# Nanobody variants against a Thermofilum Roadblock/LAMTOR2 protein

The target is a Roadblock/LAMTOR2 domain-containing protein from Thermofilum.

Target sequence: MSAPEIVEEFVVDADSLREKLMKMGVNSIVIAKNDEIKYKYPRDFNAEELVYKVKTLLYLLGQENQSFFVKPSNEVIFVFRADDALVIFAGDLDEKFEEEYSFVARLFLSEIA

Starting nanobody, numbered sequentially along the chain: QLQLVESGGGLVQAGGSLRLSCTASGSVTYMGWFRQGPGKEREFVAVIIWRSRSRYYVDSVKGRFTISRDNAKNTLYLQMNSLKSEDTAVYYCAAQSRANRQNDYWGKGTRVTVSS

In silico complex, binder last:
């Protein structure tokens, strides 16, 4: 007899979302809106450089998807974009979590605004 | 184009229960509920990530609301127990189409009124 499926339940707030992302391999988080950094983690990393890299890659690659992965170096970068906002996760990301990263990015953006 | 059809709203006394349903016309990456109370902006309530089956809740409803699904019917449910006057809102089903991930799709909304 198989055990009942236990599905993870999660309360939405910025600290809890960051903690979940870190357990999913995320080391760095940036949220930019209207070309301003609204959130970054860790607090001391060069978020502006990461945003610049992502915007350059978007322009050069012509990427149209709302969310996608890029691998410009040893780290994997997940990008979610909406209108005037950009949410970036970087680290040892696993592409199998793409849908989860996408929705968590949406929730995180909502929490910071 | 993905279509979402909600049902189950109504008038209920505080402490009561309601069950909302939403059926999607196609494959989704997530389905969830948002609500807009009087004079408030639309806020997140609960979601299921379709592949992982992870469920997320806003803090104010955890323990009282349960989100669930029937995958065979492509239907999402929200069981709302121990309702409070603060839960009064128009509840919107929302989803992202697996085939068209650029926009969210929204139902027309179903009104829930909790009287004291």

All structures and binding effects here are model predictions, and experiments might show something different.

## Round 1: Y56M

The predicted binding call for Y56M is a gain over the starting design. Binder Y56 lies against target F10, V12, E100, V104 and L107 and hydrogen bonds to E100, whereas M56 contacts target F10, K20 and F103.

The pose shifts as well. Binder R55 and Y57 give up backbone hydrogen bonds to target F10 and V12, respectively, and binder S54 loses its bond to target E100. In exchange, binder R51 gains a backbone hydrogen bond to target E99, R55 a salt bridge to target E5, and Y57 contact with target V7. The flexible, nonpolar methionine may let the binder settle better along the target's strand. This variant becomes the template.

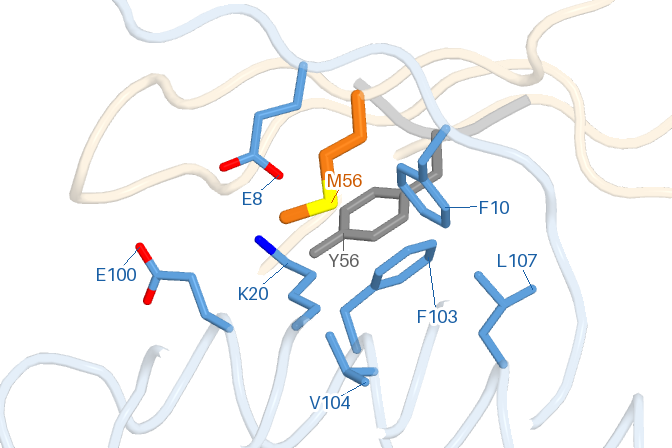
Y56M with target E8, F10, K20, E100, F103, V104 and L107, showing the old side chain in gray, the new one in orange and target residues in blue. Each close-up shows one of several predicted models, with close polar atoms joined by dashes; some don't hold up in repeat predictions, and the text doesn't count them.

## Round 2: S54V and N103Q

S54V and N103Q, applied together, yield a binder predicted to be tighter. Binder S54 only grazes target I6 and E100, while V54 rests against target I6 and E8. Binder position 103 stays in marginal contact with target Q66. Elsewhere, binder K62 gains a salt bridge to target E9, and binder Q102 a hydrogen bond to target E64.

Valine suits strands and offers target I6 a nonpolar partner, but neither substitution is tested alone. Both enter the template.

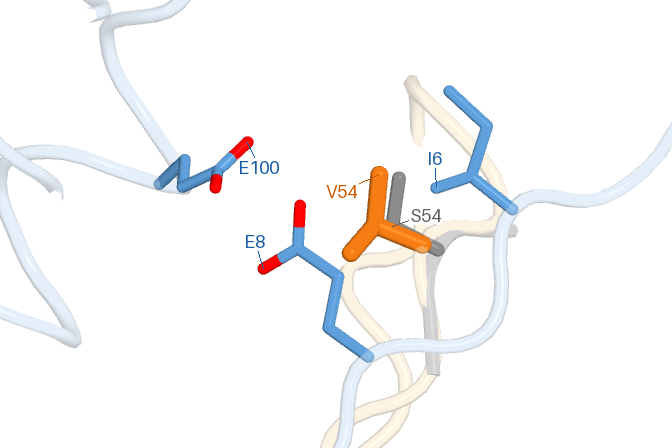
S54V beside target I6, E8 and E100.

## Round 3: I49N and V54R

When introduced into the template, I49N and V54R severely impair predicted binding. The variant has no reliable pose, so its contacts are unknown. In the template, binder I49 lies on target E99, E100 and F103, and binder V54 on target I6 and E8. A polar asparagine may be a poor partner for the phenyl ring, or arginine may be too long for its site. Neither is kept.

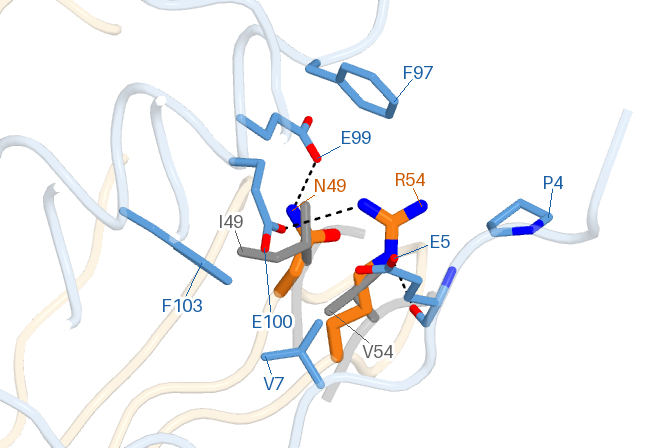
I49N and V54R with target P4, E5, V7, F97, E99, E100 and F103.

## Round 4: T29P

The T29P variant is predicted to perform far worse than the template. Binder T29 rests on target E99, and with proline there the complex cannot be placed with confidence. Proline restricts the backbone and lacks an amide hydrogen, so it may distort the loop that also carries binder Y30. The template keeps T29.

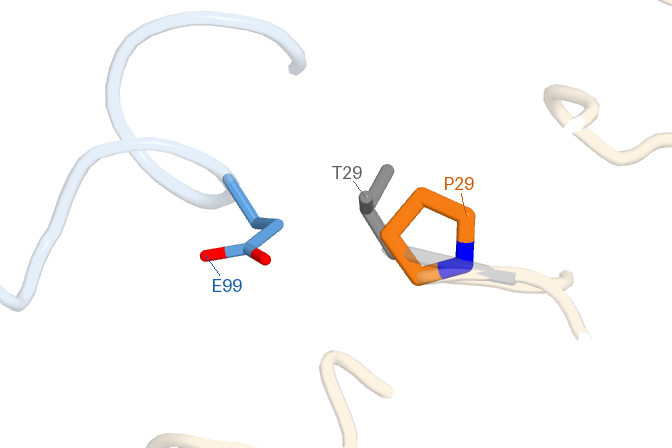
T29P next to target E99.

## Round 5: V47M

The computed binding call for V47M is a large loss. Both side chains contact target F103. Binder M56 picks up contact with that ring, but binder F34 loses it, and the backbone hydrogen bond from binder R51 to target E99 disappears. Methionine is nonpolar like valine, so its extra length probably upsets the packing around target F103. V47 stays.

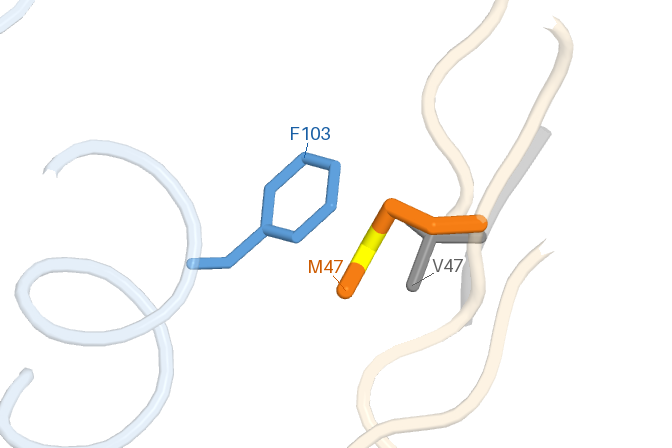
V47M next to target F103.

## Round 6: M56N

M56N yields a binder expected to be much looser than the template. Binder M56 lies against target F10 and K20, while the asparagine variant has no dependable pose. A short polar amide is probably unable to replace methionine's packing against an aromatic ring and the carbon chain of a lysine. The template is unchanged.

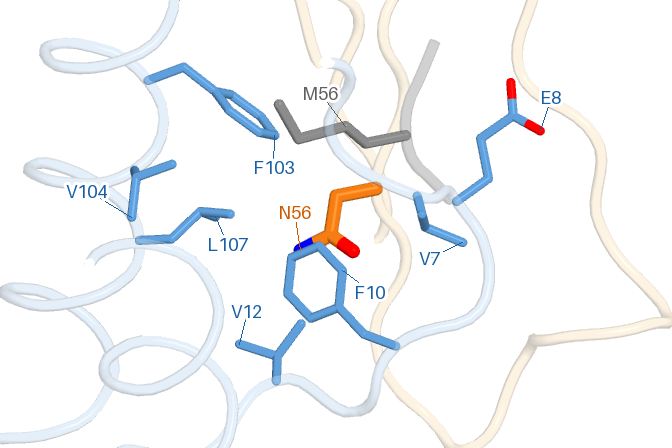
M56N with target V7, E8, F10, V12, F103, V104 and L107.

## Round 7: Q96R

When introduced into the template, Q96R has essentially no effect on predicted binding. Binder Q96 hydrogen bonds to target Q66. R96 instead bonds to target S67 and S102 and forms a salt bridge with target E98. These contacts bring no net benefit, perhaps because of the cost of placing a positive charge near target R106. The substitution is not carried forward.

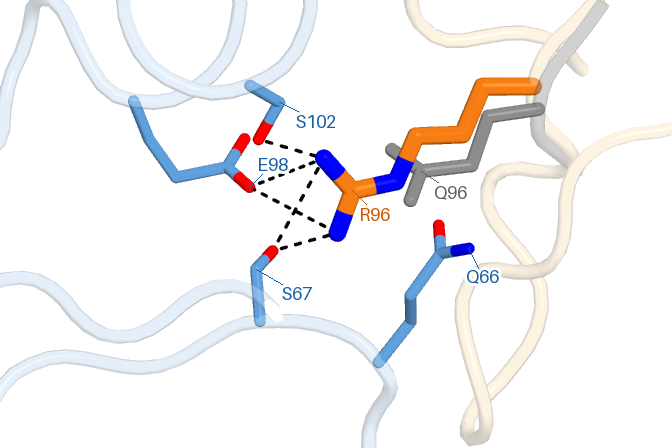
Q96R among target Q66, S67, E98 and S102.

## Round 8: R55E and D104S

The variant with R55E and D104S performs far worse than the template in the predictions. Binder R55 forms a salt bridge with target E5 and pairs its backbone with target I6 and E8. Binder D104 hydrogen bonds to target Q66 and forms a salt bridge with target R106.

No trustworthy pose emerges for the variant. R55E puts a negative charge beside an acidic stretch, and D104S removes a countercharge for target R106, so either could be responsible. Both are dropped.

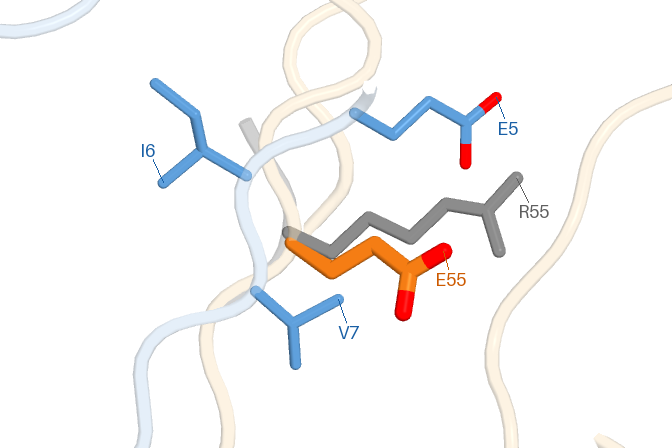
R55E laid onto the template's pose, with target E5, I6 and V7.

## Round 9: R53L

For R53L, the modelled binding call is a loss. Arginine and leucine alike only brush target E5 and I6, so the direct contacts do not explain it. Elsewhere, binder I49 loses contact with target F103, V54 loses contact with target E8, and R51 loses its backbone hydrogen bond to target E99. Arginine may support the loop's shape or complement the acidic surface from a distance. R53 stays.

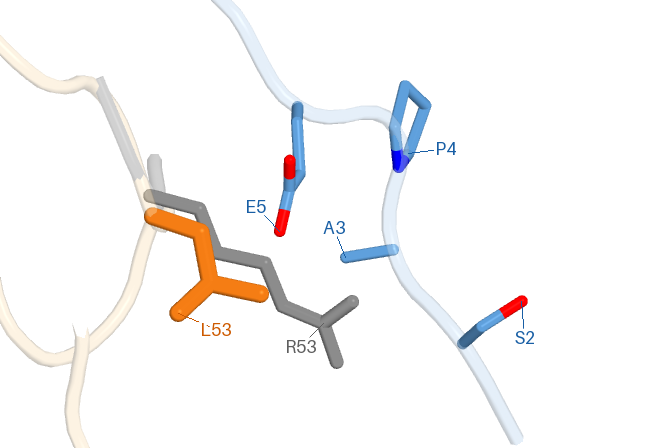
R53L near target S2, A3, P4 and E5.

## Round 10: Y30N and V47L

Y30N and V47L together yield a much looser predicted binder. In the template, binder Y30 and V47 both contact target F103, and Y30 also hydrogen bonds to target R106. The variant's pose is too uncertain to interpret. Removing an aromatic ring and enlarging the valine may each disturb the fit around target F103, and their effects cannot be separated here. Neither is kept.

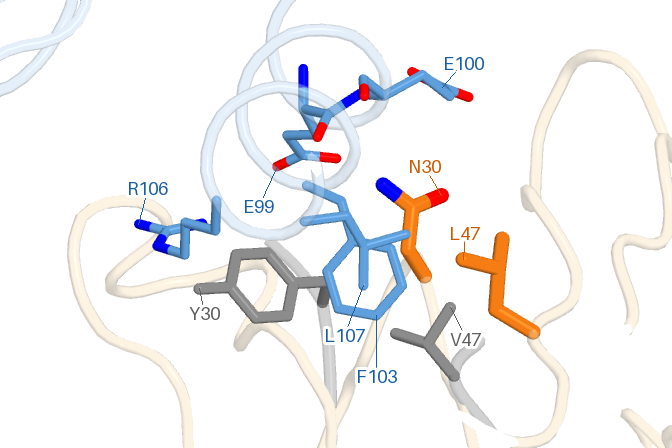
Y30N and V47L with target E99, E100, F103, R106 and L107.

## Round 11: Q102R

Introducing Q102R leaves predicted binding about the same. Binder Q102 both touches and hydrogen bonds to target E64. R102 keeps the packing without the bond and forms no salt bridge, while binder V54 loses contact with target E8. The hydrogen bond to this target loop therefore seems to matter little. The template retains Q102.

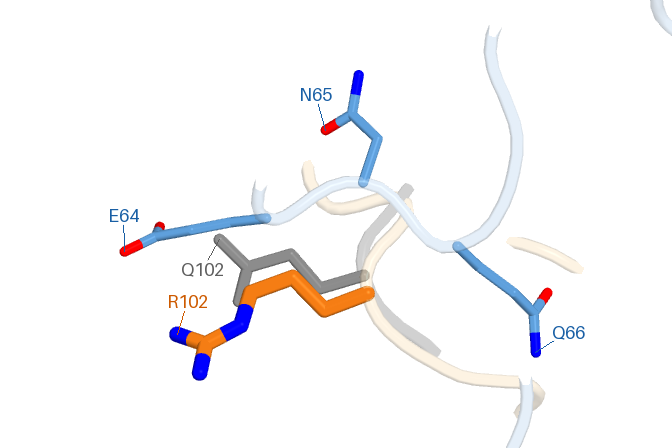
Q102R beside target E64, N65 and Q66.

## Round 12: Q96E

Against the target, the Q96E variant is predicted to perform far better than the template. Binder E96 preserves glutamine's hydrogen bond to target Q66 and adds a salt bridge with target R106. Glutamate has nearly the same shape as glutamine, so it probably supplies a complementary charge without disturbing the fit. Arginine at this position brings no gain in round 7, which fits that reading. Q96E joins the template.

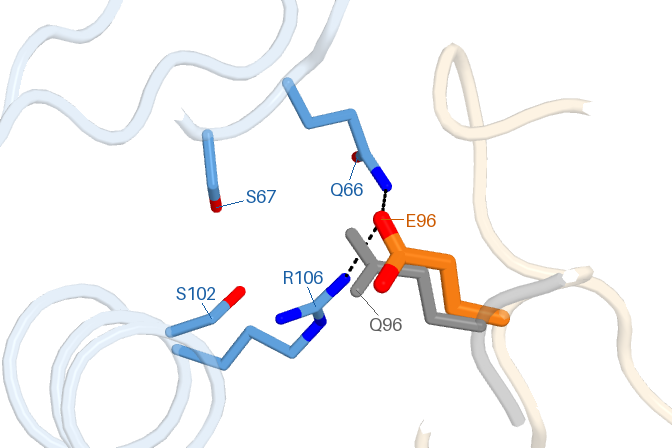
Q96E among target Q66, S67, S102 and R106.

## Round 13: Y30I and R51Q

The predicted binding call for Y30I with R51Q is a loss. Binder Y30 lies against target F103 and R106, whereas I30 contacts target E99 and F103. Binder R51 makes a backbone hydrogen bond to target E99, but Q51 has no persistent contact.

Binder M56 gains contact with target E100 and F103. However, binder T29 comes away from target E99, I49 comes away from target F103, and E96 loses its hydrogen bond to target Q66. The binder appears to sit less well on the target's helix, though either substitution could be the cause. The template is unchanged.

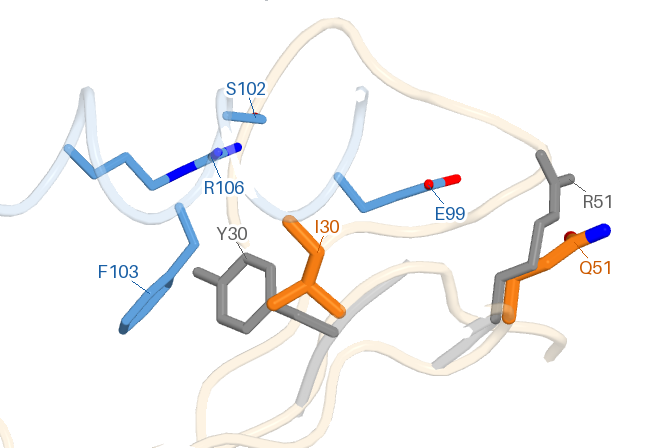
Y30I and R51Q with target E99, S102, F103 and R106.

## Round 14: M56Y

M56Y, which restores the starting residue, yields a binder computed to be much looser. Like methionine, Y56 contacts target F10 and K20. It also adds a hydrogen bond to that lysine, and binder F44 gains contact with target V12.

The cost appears in the backbone: binder Y57 loses its hydrogen bonds with target E8 and F10, and binder D59 its bond with target F10. The rigid ring probably obstructs this strand pairing, in line with the preference for methionine in round 1. M56 stays.

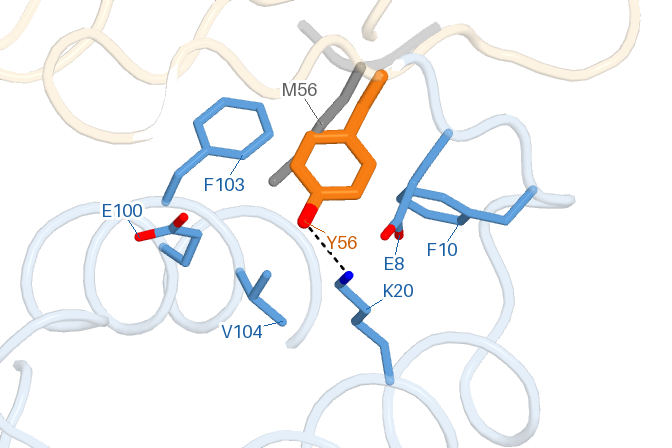
M56Y with target E8, F10, K20, E100, F103 and V104.

## Round 15: R55K

When introduced into the template, R55K has no appreciable effect on modelled binding. Binder K55 keeps the salt bridge with target E5 and the backbone hydrogen bonds with target I6 and E8, and adds packing against target E5 and V7. Either positive side chain seems to serve here. The template keeps R55.

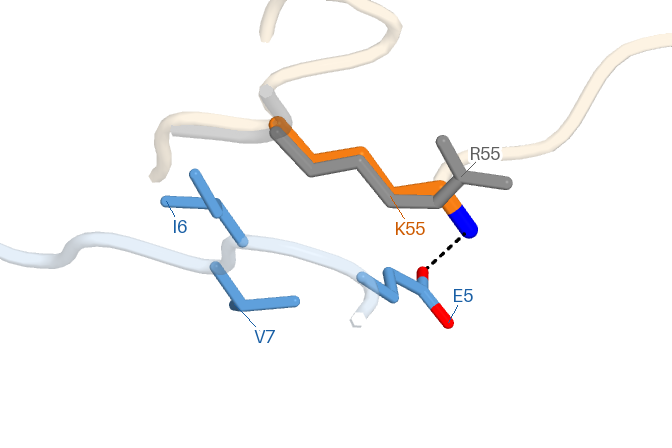
R55K beside target E5, I6 and V7.

## Round 16: Y30S

The Y30S variant is expected to perform worse than the template. Binder Y30 lies against target F103 and R106, while S30 scarcely reaches F103. Binder E96 and D104 also lose their hydrogen bonds to target Q66.

New contacts from binder F44, S52 and M56 to target V12, E100 and F103, respectively, do not make up the difference. This single substitution suggests that the tyrosine ring matters, consistent with rounds 10 and 13. Y30 stays.

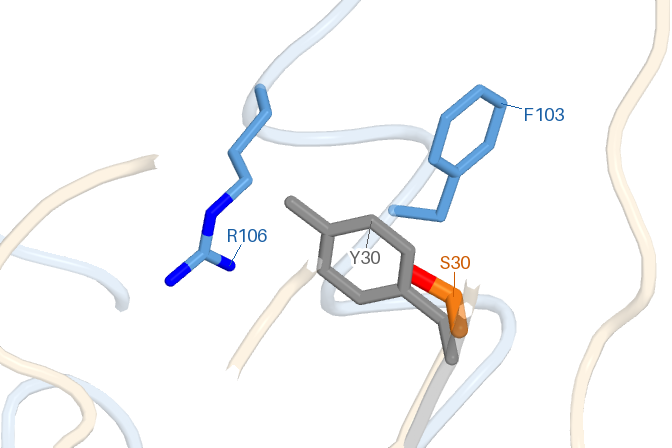
Y30S next to target F103 and R106.

## The design with S54V, Y56M, Q96E and N103Q

The best design in the series is the template from round 12, which is predicted to bind far better than the start and has a confidently modelled interface.

Final sequence: QLQLVESGGGLVQAGGSLRLSCTASGSVTYMGWFRQGPGKEREFVAVIIWRSRVRMYVDSVKGRFTISRDNAKNTLYLQMNSLKSEDTAVYYCAAESRANRQQDYWGKGTRVTVSS

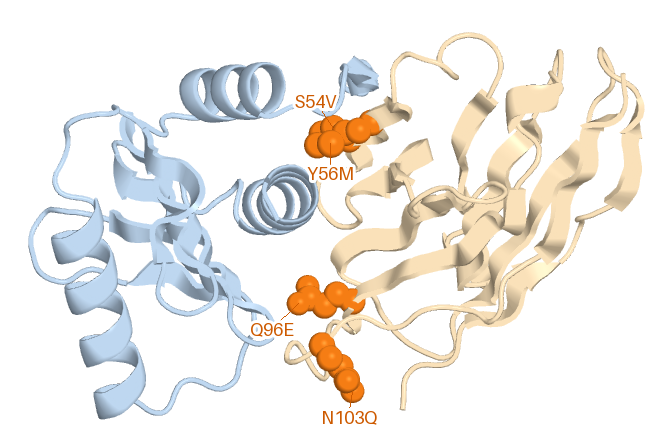
The whole final complex, with the target in pale blue, the binder in pale orange and the side chains that differ from the start as orange spheres.

## What this target wants from a binder

Along the target's strand from I6 to F10, the predictions favor backbone pairing with binder residues 55, 57 and 59. They prefer methionine at binder position 56 to tyrosine or asparagine, and accept arginine or lysine at 55, opposite target E5. Valine at binder position 54 is favored, though only tested alongside another substitution.

On the helix, target F103 is surrounded by binder Y30, F34, F44, V47 and I49. The predictions favor keeping this aromatic and nonpolar cluster, particularly tyrosine at 30 and compact valine at 47. Nearby, target R106 and Q66 pair with acidic side chains at binder positions 96 and 104, with the clearest evidence for E96.

In the binder, the predictions argue against proline at 29, leucine at 53, a longer side chain at 47 and small polar residues at the packing positions. They give little reason to add a polar contact for its own sake, and favor one that leaves the existing packing and backbone pairing intact.